Substitutions in a minibinder against a Hydrogenophaga DUF721 domain-containing protein

Target sequence: MAVPRTPGCFSLQEAVGAAPALAQLRERADASRRCLELVRPMLPPGLRQQVLAGPIGDGEWCLLVSHAAAAAKLRQLVPAMCDALHANGAQVSAIRIKVQTVGR

Starting binder, 90 residues: MSAEERRRQSLEYIDDPNFNPEEDGGENLRALKREIEEGEKIAPFSIEDLEIMAEFYARIGERVPEYRADAEAVVRALRRVIARRRRAAQ

In silico complex, binder last:
Amino acid sequence: MAVPRTPGCFSLQEAVGAAPALAQLRERADASRRCLELVRPMLPPGLRQQVLAGPIGDGEWCLLVSHAAAAAKLRQLVPAMCDALHANGAQVSAIRIKVQTVGR
Amino acid sequence: MSAEERRRQSLEYIDDPNFNPEEDGGENLRALKREIEEGEKIAPFSIEDLEIMAEFYARIGERVPEYRADAEAVVRALRRVIARRRRAAQ
């Protein structure tokens, strides 16, 4: 079996593989959004609009927030959020909290 | 969920062997300190939540030596806010 060697155009295998990757990305985005909607009611009302769904994969879900205090509150809630997700069939074993506007 | 349960779960989260500190945690801690001092972002948090948060970040400083100084600064800022709120409630 030959390893692809020439980058001038995609090999047939590379072209065929791109469509499943796009579908998986779409499915992951939908799954992340559903996770966010499950946990959003658990947040103080002032924070509910400041969270965004982030990447999901390999049992890990990233939740994006706009400021450090929101992240601090969410980190305290991670166990409860995991419980809520499991109760609704989501296969999330870890939640990461990322502050978008602070992280330069 | 009771405040004691929130406290317990929060500390168990930090103590978990799989706990993974944020790669930009120092910058996030410094931003948190500023937000605490400004007050607006933490105004919705009860005294009990602020106390749990102070214990949480004290444990972060113990668990992650790289962040100790920034975590201790957060804890001091939280304790100042807690003291102020308790005086106002008397």

The site centers on a helical stretch of the target, from Ala68 to Asp83, and the adjoining loop residue His67. Its alanines, Val78 and Pro79 offer nonpolar surface, while Lys73 and Arg75 carry positive charge. All structures and binding effects described here are computed, and none is measured. Each trial modifies the incumbent, the best design so far, and is compared with it.

In trial 1, D24E + I42E is predicted to hurt binding severely. Binder Asp24 has no steady contact and Ile42 only grazes target Ala69, yet the variant cannot be placed reliably. Charge may be unwelcome beside that alanine, but the contacts do not explain so large a loss.

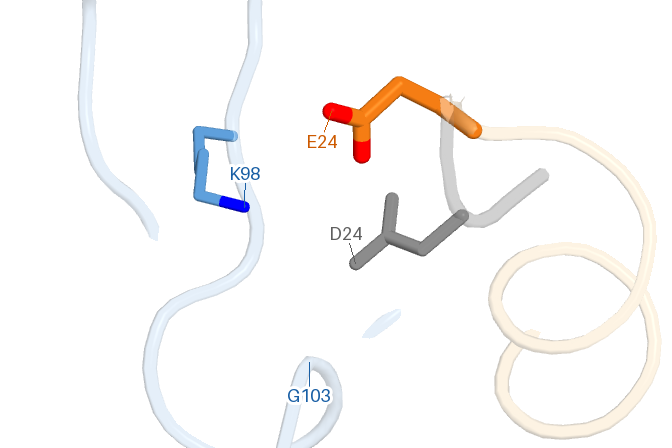
D24E overlaid on the incumbent's pose, with the old side chain gray, the new one orange, and target Lys98 and Gly103 blue. Dashes in these pictures mark polar contacts in a single prediction; the description keeps to bonds found in a majority of the models.

In trial 2, N28S + K41P pushes predicted binding sharply downward. Binder Asn28 lightly touches target Ala68, Arg75 and Val99, and Lys41 rests against target His67. No dependable pose emerges for the variant. Proline restricts the backbone and may distort the binder's loop, although its effect is not isolated.

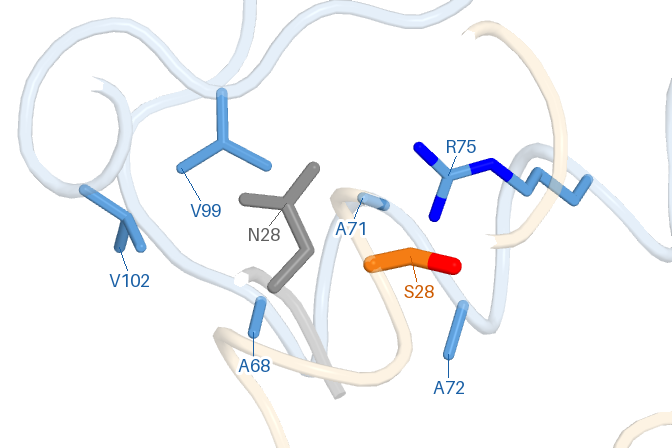
N28S overlaid on the incumbent's pose, with target residues including Ala68, Arg75 and Val99.

In trial 3, K41E + F45M is expected to weaken binding. Binder Glu41 stays against target His67 and adds hydrogen bonds to it, Gln50 and, through its backbone, Lys73. However, Met45 reaches only target Lys73, whereas Phe45 also covers Ala69, and binder Asp49 loses its salt bridge to Lys73. These losses may outweigh the new bonds.

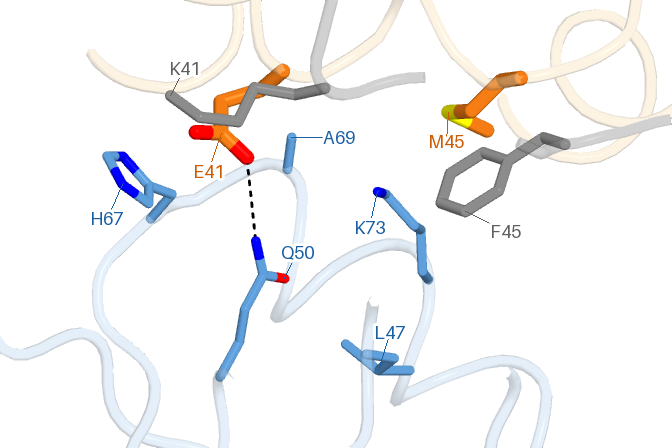
K41E + F45M with target Leu47, Gln50, His67, Ala69 and Lys73.

In trial 4, E22D + I42M lowers modelled target engagement. Glu22, in the binder's second helix, forms a salt bridge with target Arg75. Neither Asp22 nor Met42 holds a steady contact, and the binder adopts another pose. Aspartate keeps the charge but may be too short to reach.

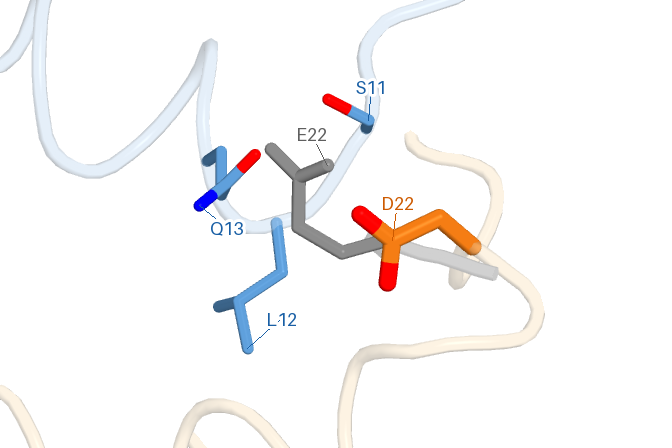
E22D with target Ser11, Leu12 and Gln13, the incumbent overlaid on the new pose.

In trial 5, with K41A + I52Q, predicted binding goes down. The binder shifts position: Ala41 trades the contact with target His67 for a backbone hydrogen bond to Arg33, and position 52 brushes target Ala21 and Leu25 instead of Gln76. The new arrangement apparently compensates poorly for the old.

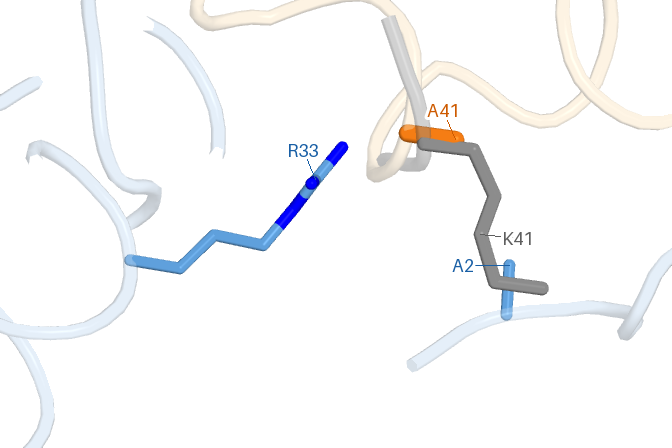
K41A with target Ala2 and Arg33, the incumbent overlaid on the new pose.

In trial 6, E35G + Y57V badly hurts computed binding, leaving the pose uncertain. Binder Glu35 lies against target His67 and Ala68 and hydrogen-bonds to the backbone of Ala68 and Ala69, while binder Tyr57 covers Ala72. Glycine removes the bonding side chain and valine has less reach than tyrosine, so either could be responsible.

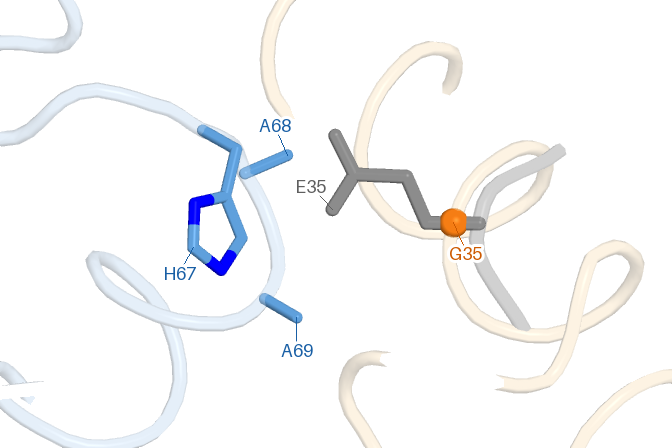
E35G overlaid on the incumbent's pose, with target His67, Ala68 and Ala69.

In trial 7, S10N + E22I drives predicted binding far downward, and no trustworthy pose results. Binder Ser10 has only marginal contact with target Gln76. Loss of Glu22 is the likelier cause, since isoleucine cannot form its salt bridge with target Arg75.

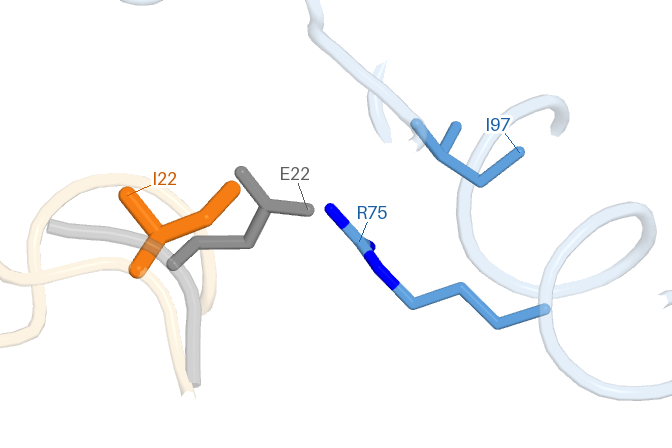
E22I overlaid on the incumbent's pose, with target Arg75 and Ile97.

In trial 8, E35L + F45L is expected to weaken binding greatly. The variant has no reliable placement. Leucine at binder position 35 retains bulk but cannot accept hydrogen bonds from the target backbone, and at 45 it lacks the flat ring that spans target Ala69 and Lys73. Nonpolar bulk alone seems insufficient for this pair.

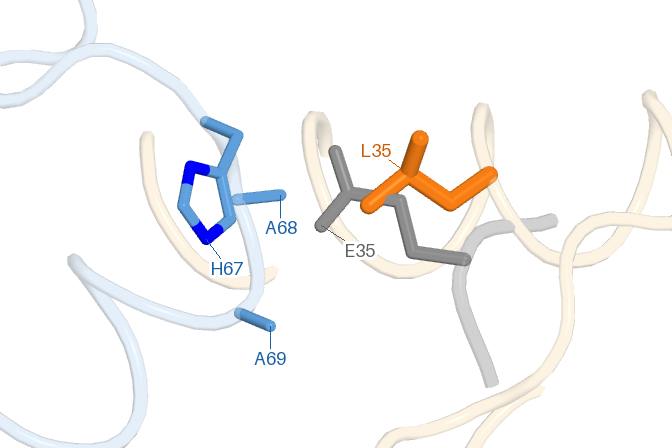
E35L overlaid on the incumbent's pose, with target His67, Ala68 and Ala69.

In trial 9, Q9Y + A31E leaves modelled engagement far below the incumbent's, with the pose unresolved. Gln9, in the binder's first helix, leans on target Pro79, and binder Ala31 just reaches Ala68. Both replacements are larger and might crowd the interface.

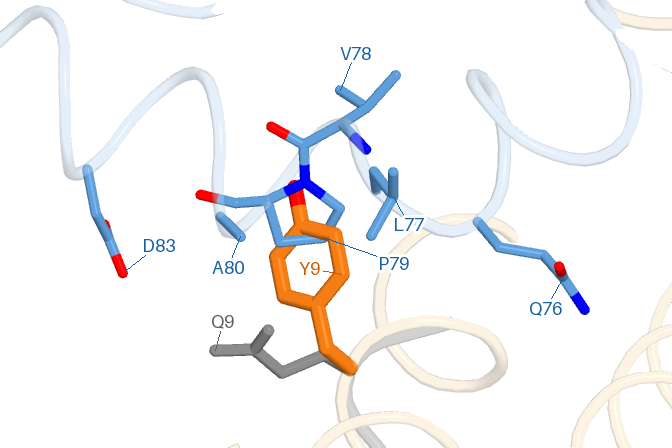
Q9Y overlaid on the incumbent's pose, with target residues including Gln76, Pro79 and Asp83.

In trial 10, with K41S + F56E, predicted binding falls steeply and no convincing pose is found. Serine shortens the binder side chain facing target His67. Phe56, in the binder's third helix, lies against target Arg75. Glutamate would complement that charge, but aromatic packing may matter more here.

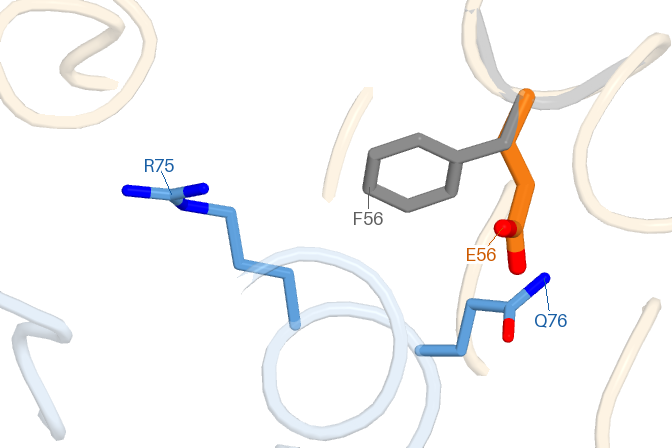
F56E overlaid on the incumbent's pose, with target Arg75 and Gln76.

In trial 11, E22Q + K41Q is predicted to hurt binding. The binder settles differently, with Gln22 lacking a steady partner and Gln41 hydrogen-bonding to target Arg33 instead of meeting His67. Together with the aspartate and isoleucine variants, this suggests that the starting pose benefits from both the length and charge of Glu22.

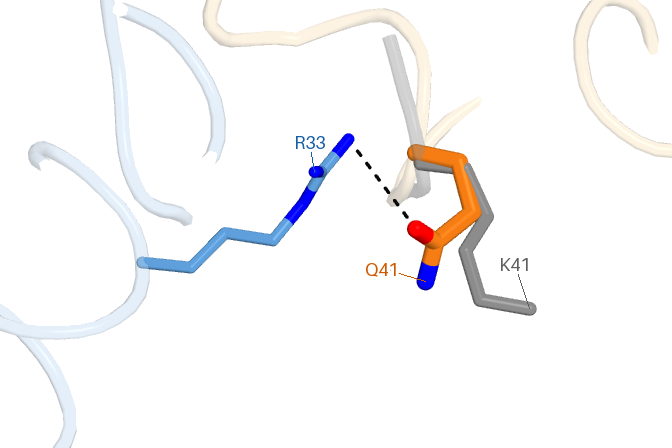
K41Q with target Arg33, the incumbent overlaid on the new pose.

In trial 12, N28D + I52M pushes predicted binding upward, and the variant becomes the incumbent. The new side chains make only light contact, Asp28 with target Ala68 and Met52 with target Lys73 and Gln76. The gains lie elsewhere: binder Gln9 and Ser10 hydrogen-bond to target Asp83 and Gln76, respectively, and binder Glu23 pairs with Lys98, although binder Met53 leaves Ala72. Added negative charge may suit this basic surface, but neither substitution is tested alone.

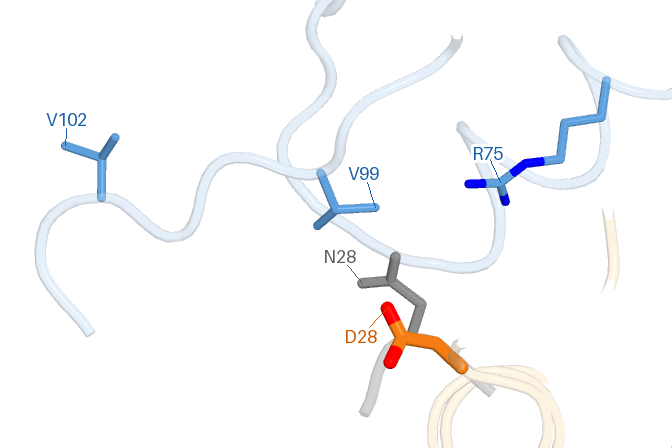
N28D with target Arg75, Val99 and Val102.

In trial 13, N20D + K41N is expected to improve binding, and both substitutions join N28D + I52M in the incumbent. Binder Asn20 has no steady contact, whereas Asp20 grazes target Arg96, and Asn41 preserves the contact with target His67. Binder Asn18 gains hydrogen bonds to the backbone of target Ser93 and, through its own backbone, to Arg96. In exchange, binder Ser10 loses its hydrogen bond, Pro44 and Asp49 lose some packing, and Glu23 approaches the like-charged target Glu60. Closer engagement around Arg96 plausibly outweighs these costs.

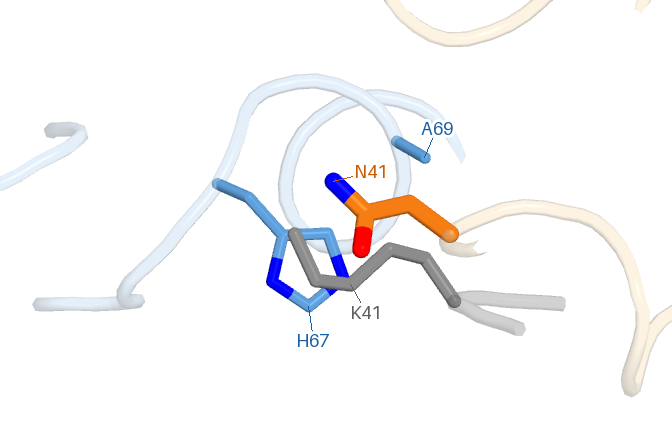
K41N with target His67 and Ala69.

In trial 14, E23D + M53E greatly reduces modelled engagement. Binder Glu23 forms salt bridges with target Arg96 and Lys98 and a backbone hydrogen bond to Arg75. The shorter Asp23 keeps only Lys98. Binder Met53, by now against target Ala72 and Lys73, becomes a glutamate against Ala72 and Gln76, putting charge on a nonpolar patch. Binder Gln9 and Asn18 also lose their bonds to target Asp83 and Ser93, so the cost may be spread widely.

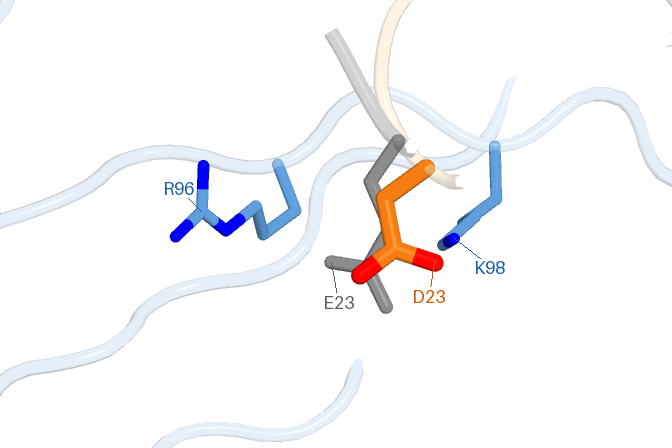
E23D with target Arg96 and Lys98.

In trial 15, with Y13L + F56S, predicted binding drops substantially. Binder Tyr13 covers target Val78 and Pro79, but Leu13 makes no lasting contact. Binder Phe56 lies along target Arg75 and Gln76, whereas Ser56 only skims Gln76. Hydrogen bonds from binder Asn18 to Ser93 and Glu23 to Arg75 also disappear, suggesting that the rings help seat the wider interface.

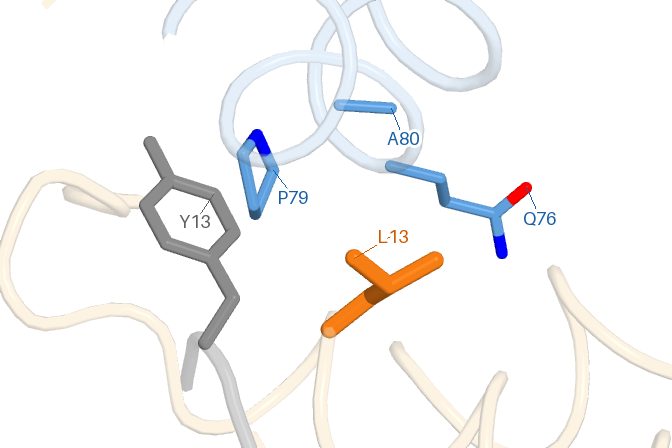
Y13L with target Gln76, Pro79 and Ala80, the incumbent overlaid on the new pose.

In trial 16, Y13L + D49E hurts predicted binding. Binder Leu13 touches target Val78 but misses Pro79. Binder Glu49 retains the salt bridge with target Lys73 and adds a backbone hydrogen bond to Gln76, while binder Gln9 and Glu23 lose their bonds to Asp83 and Arg75. Leucine loses the proline contact in both variants, which points toward a need for the larger ring.

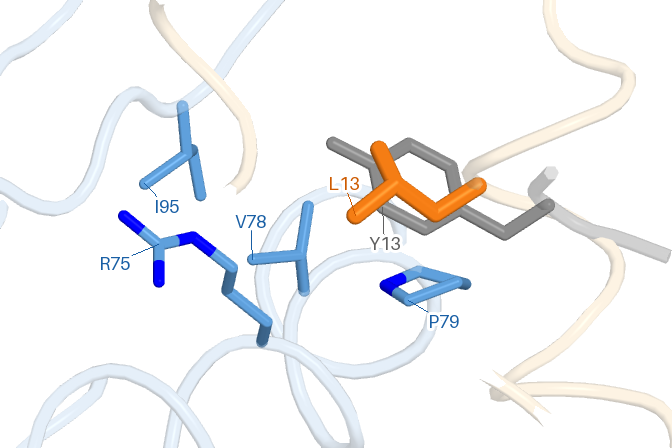
Y13L with target Arg75, Val78, Pro79 and Ile95.

The best design overall comes from trial 13 and carries N20D + N28D + K41N + I52M. It is predicted to bind far better than the starting design, with a confidently modelled interface.

Final sequence: MSAEERRRQSLEYIDDPNFDPEEDGGEDLRALKREIEEGENIAPFSIEDLEMMAEFYARIGERVPEYRADAEAVVRALRRVIARRRRAAQ

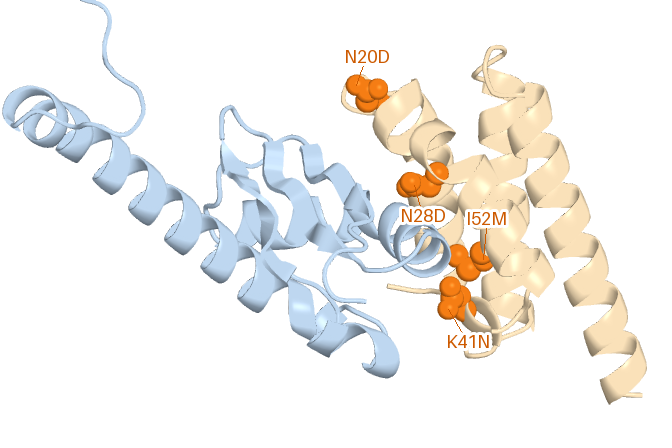
The final complex, with the target pale blue, the binder pale orange, and side chains that differ from the start as orange spheres.

For this target, the predictions favor nonpolar and aromatic cover along the helical surface: binder Tyr13 on target Val78 and Pro79, Leu32 on Ala68, Ala69 and Ala72, Phe45 on Ala69 and Lys73, Met53 and Tyr57 on Ala72, and Phe56 on Arg75 and Gln76. They also favor acidic partners for the target's basic residues. In the final model, binder Glu23 pairs with Arg96 and Lys98, Asp24 with Arg96, Glu27 with Lys98, Asp49 with Lys73, and Asp28 with Arg75, which Glu22 engages at the start. Polar anchors complete the interface, with binder Glu35 bonding to the target backbone at Ala68 and Ala69, Gln9 to Asp83, and Asn18 to Ser93 and Arg96, while Asn41 rests against His67.

Because every substitution is tested in a pair, individual preferences remain inferences. The predictions argue against replacing the aromatic rings with smaller side chains, removing the carboxylate at binder position 35, shortening Glu22 or Glu23, and placing charge against target Ala72.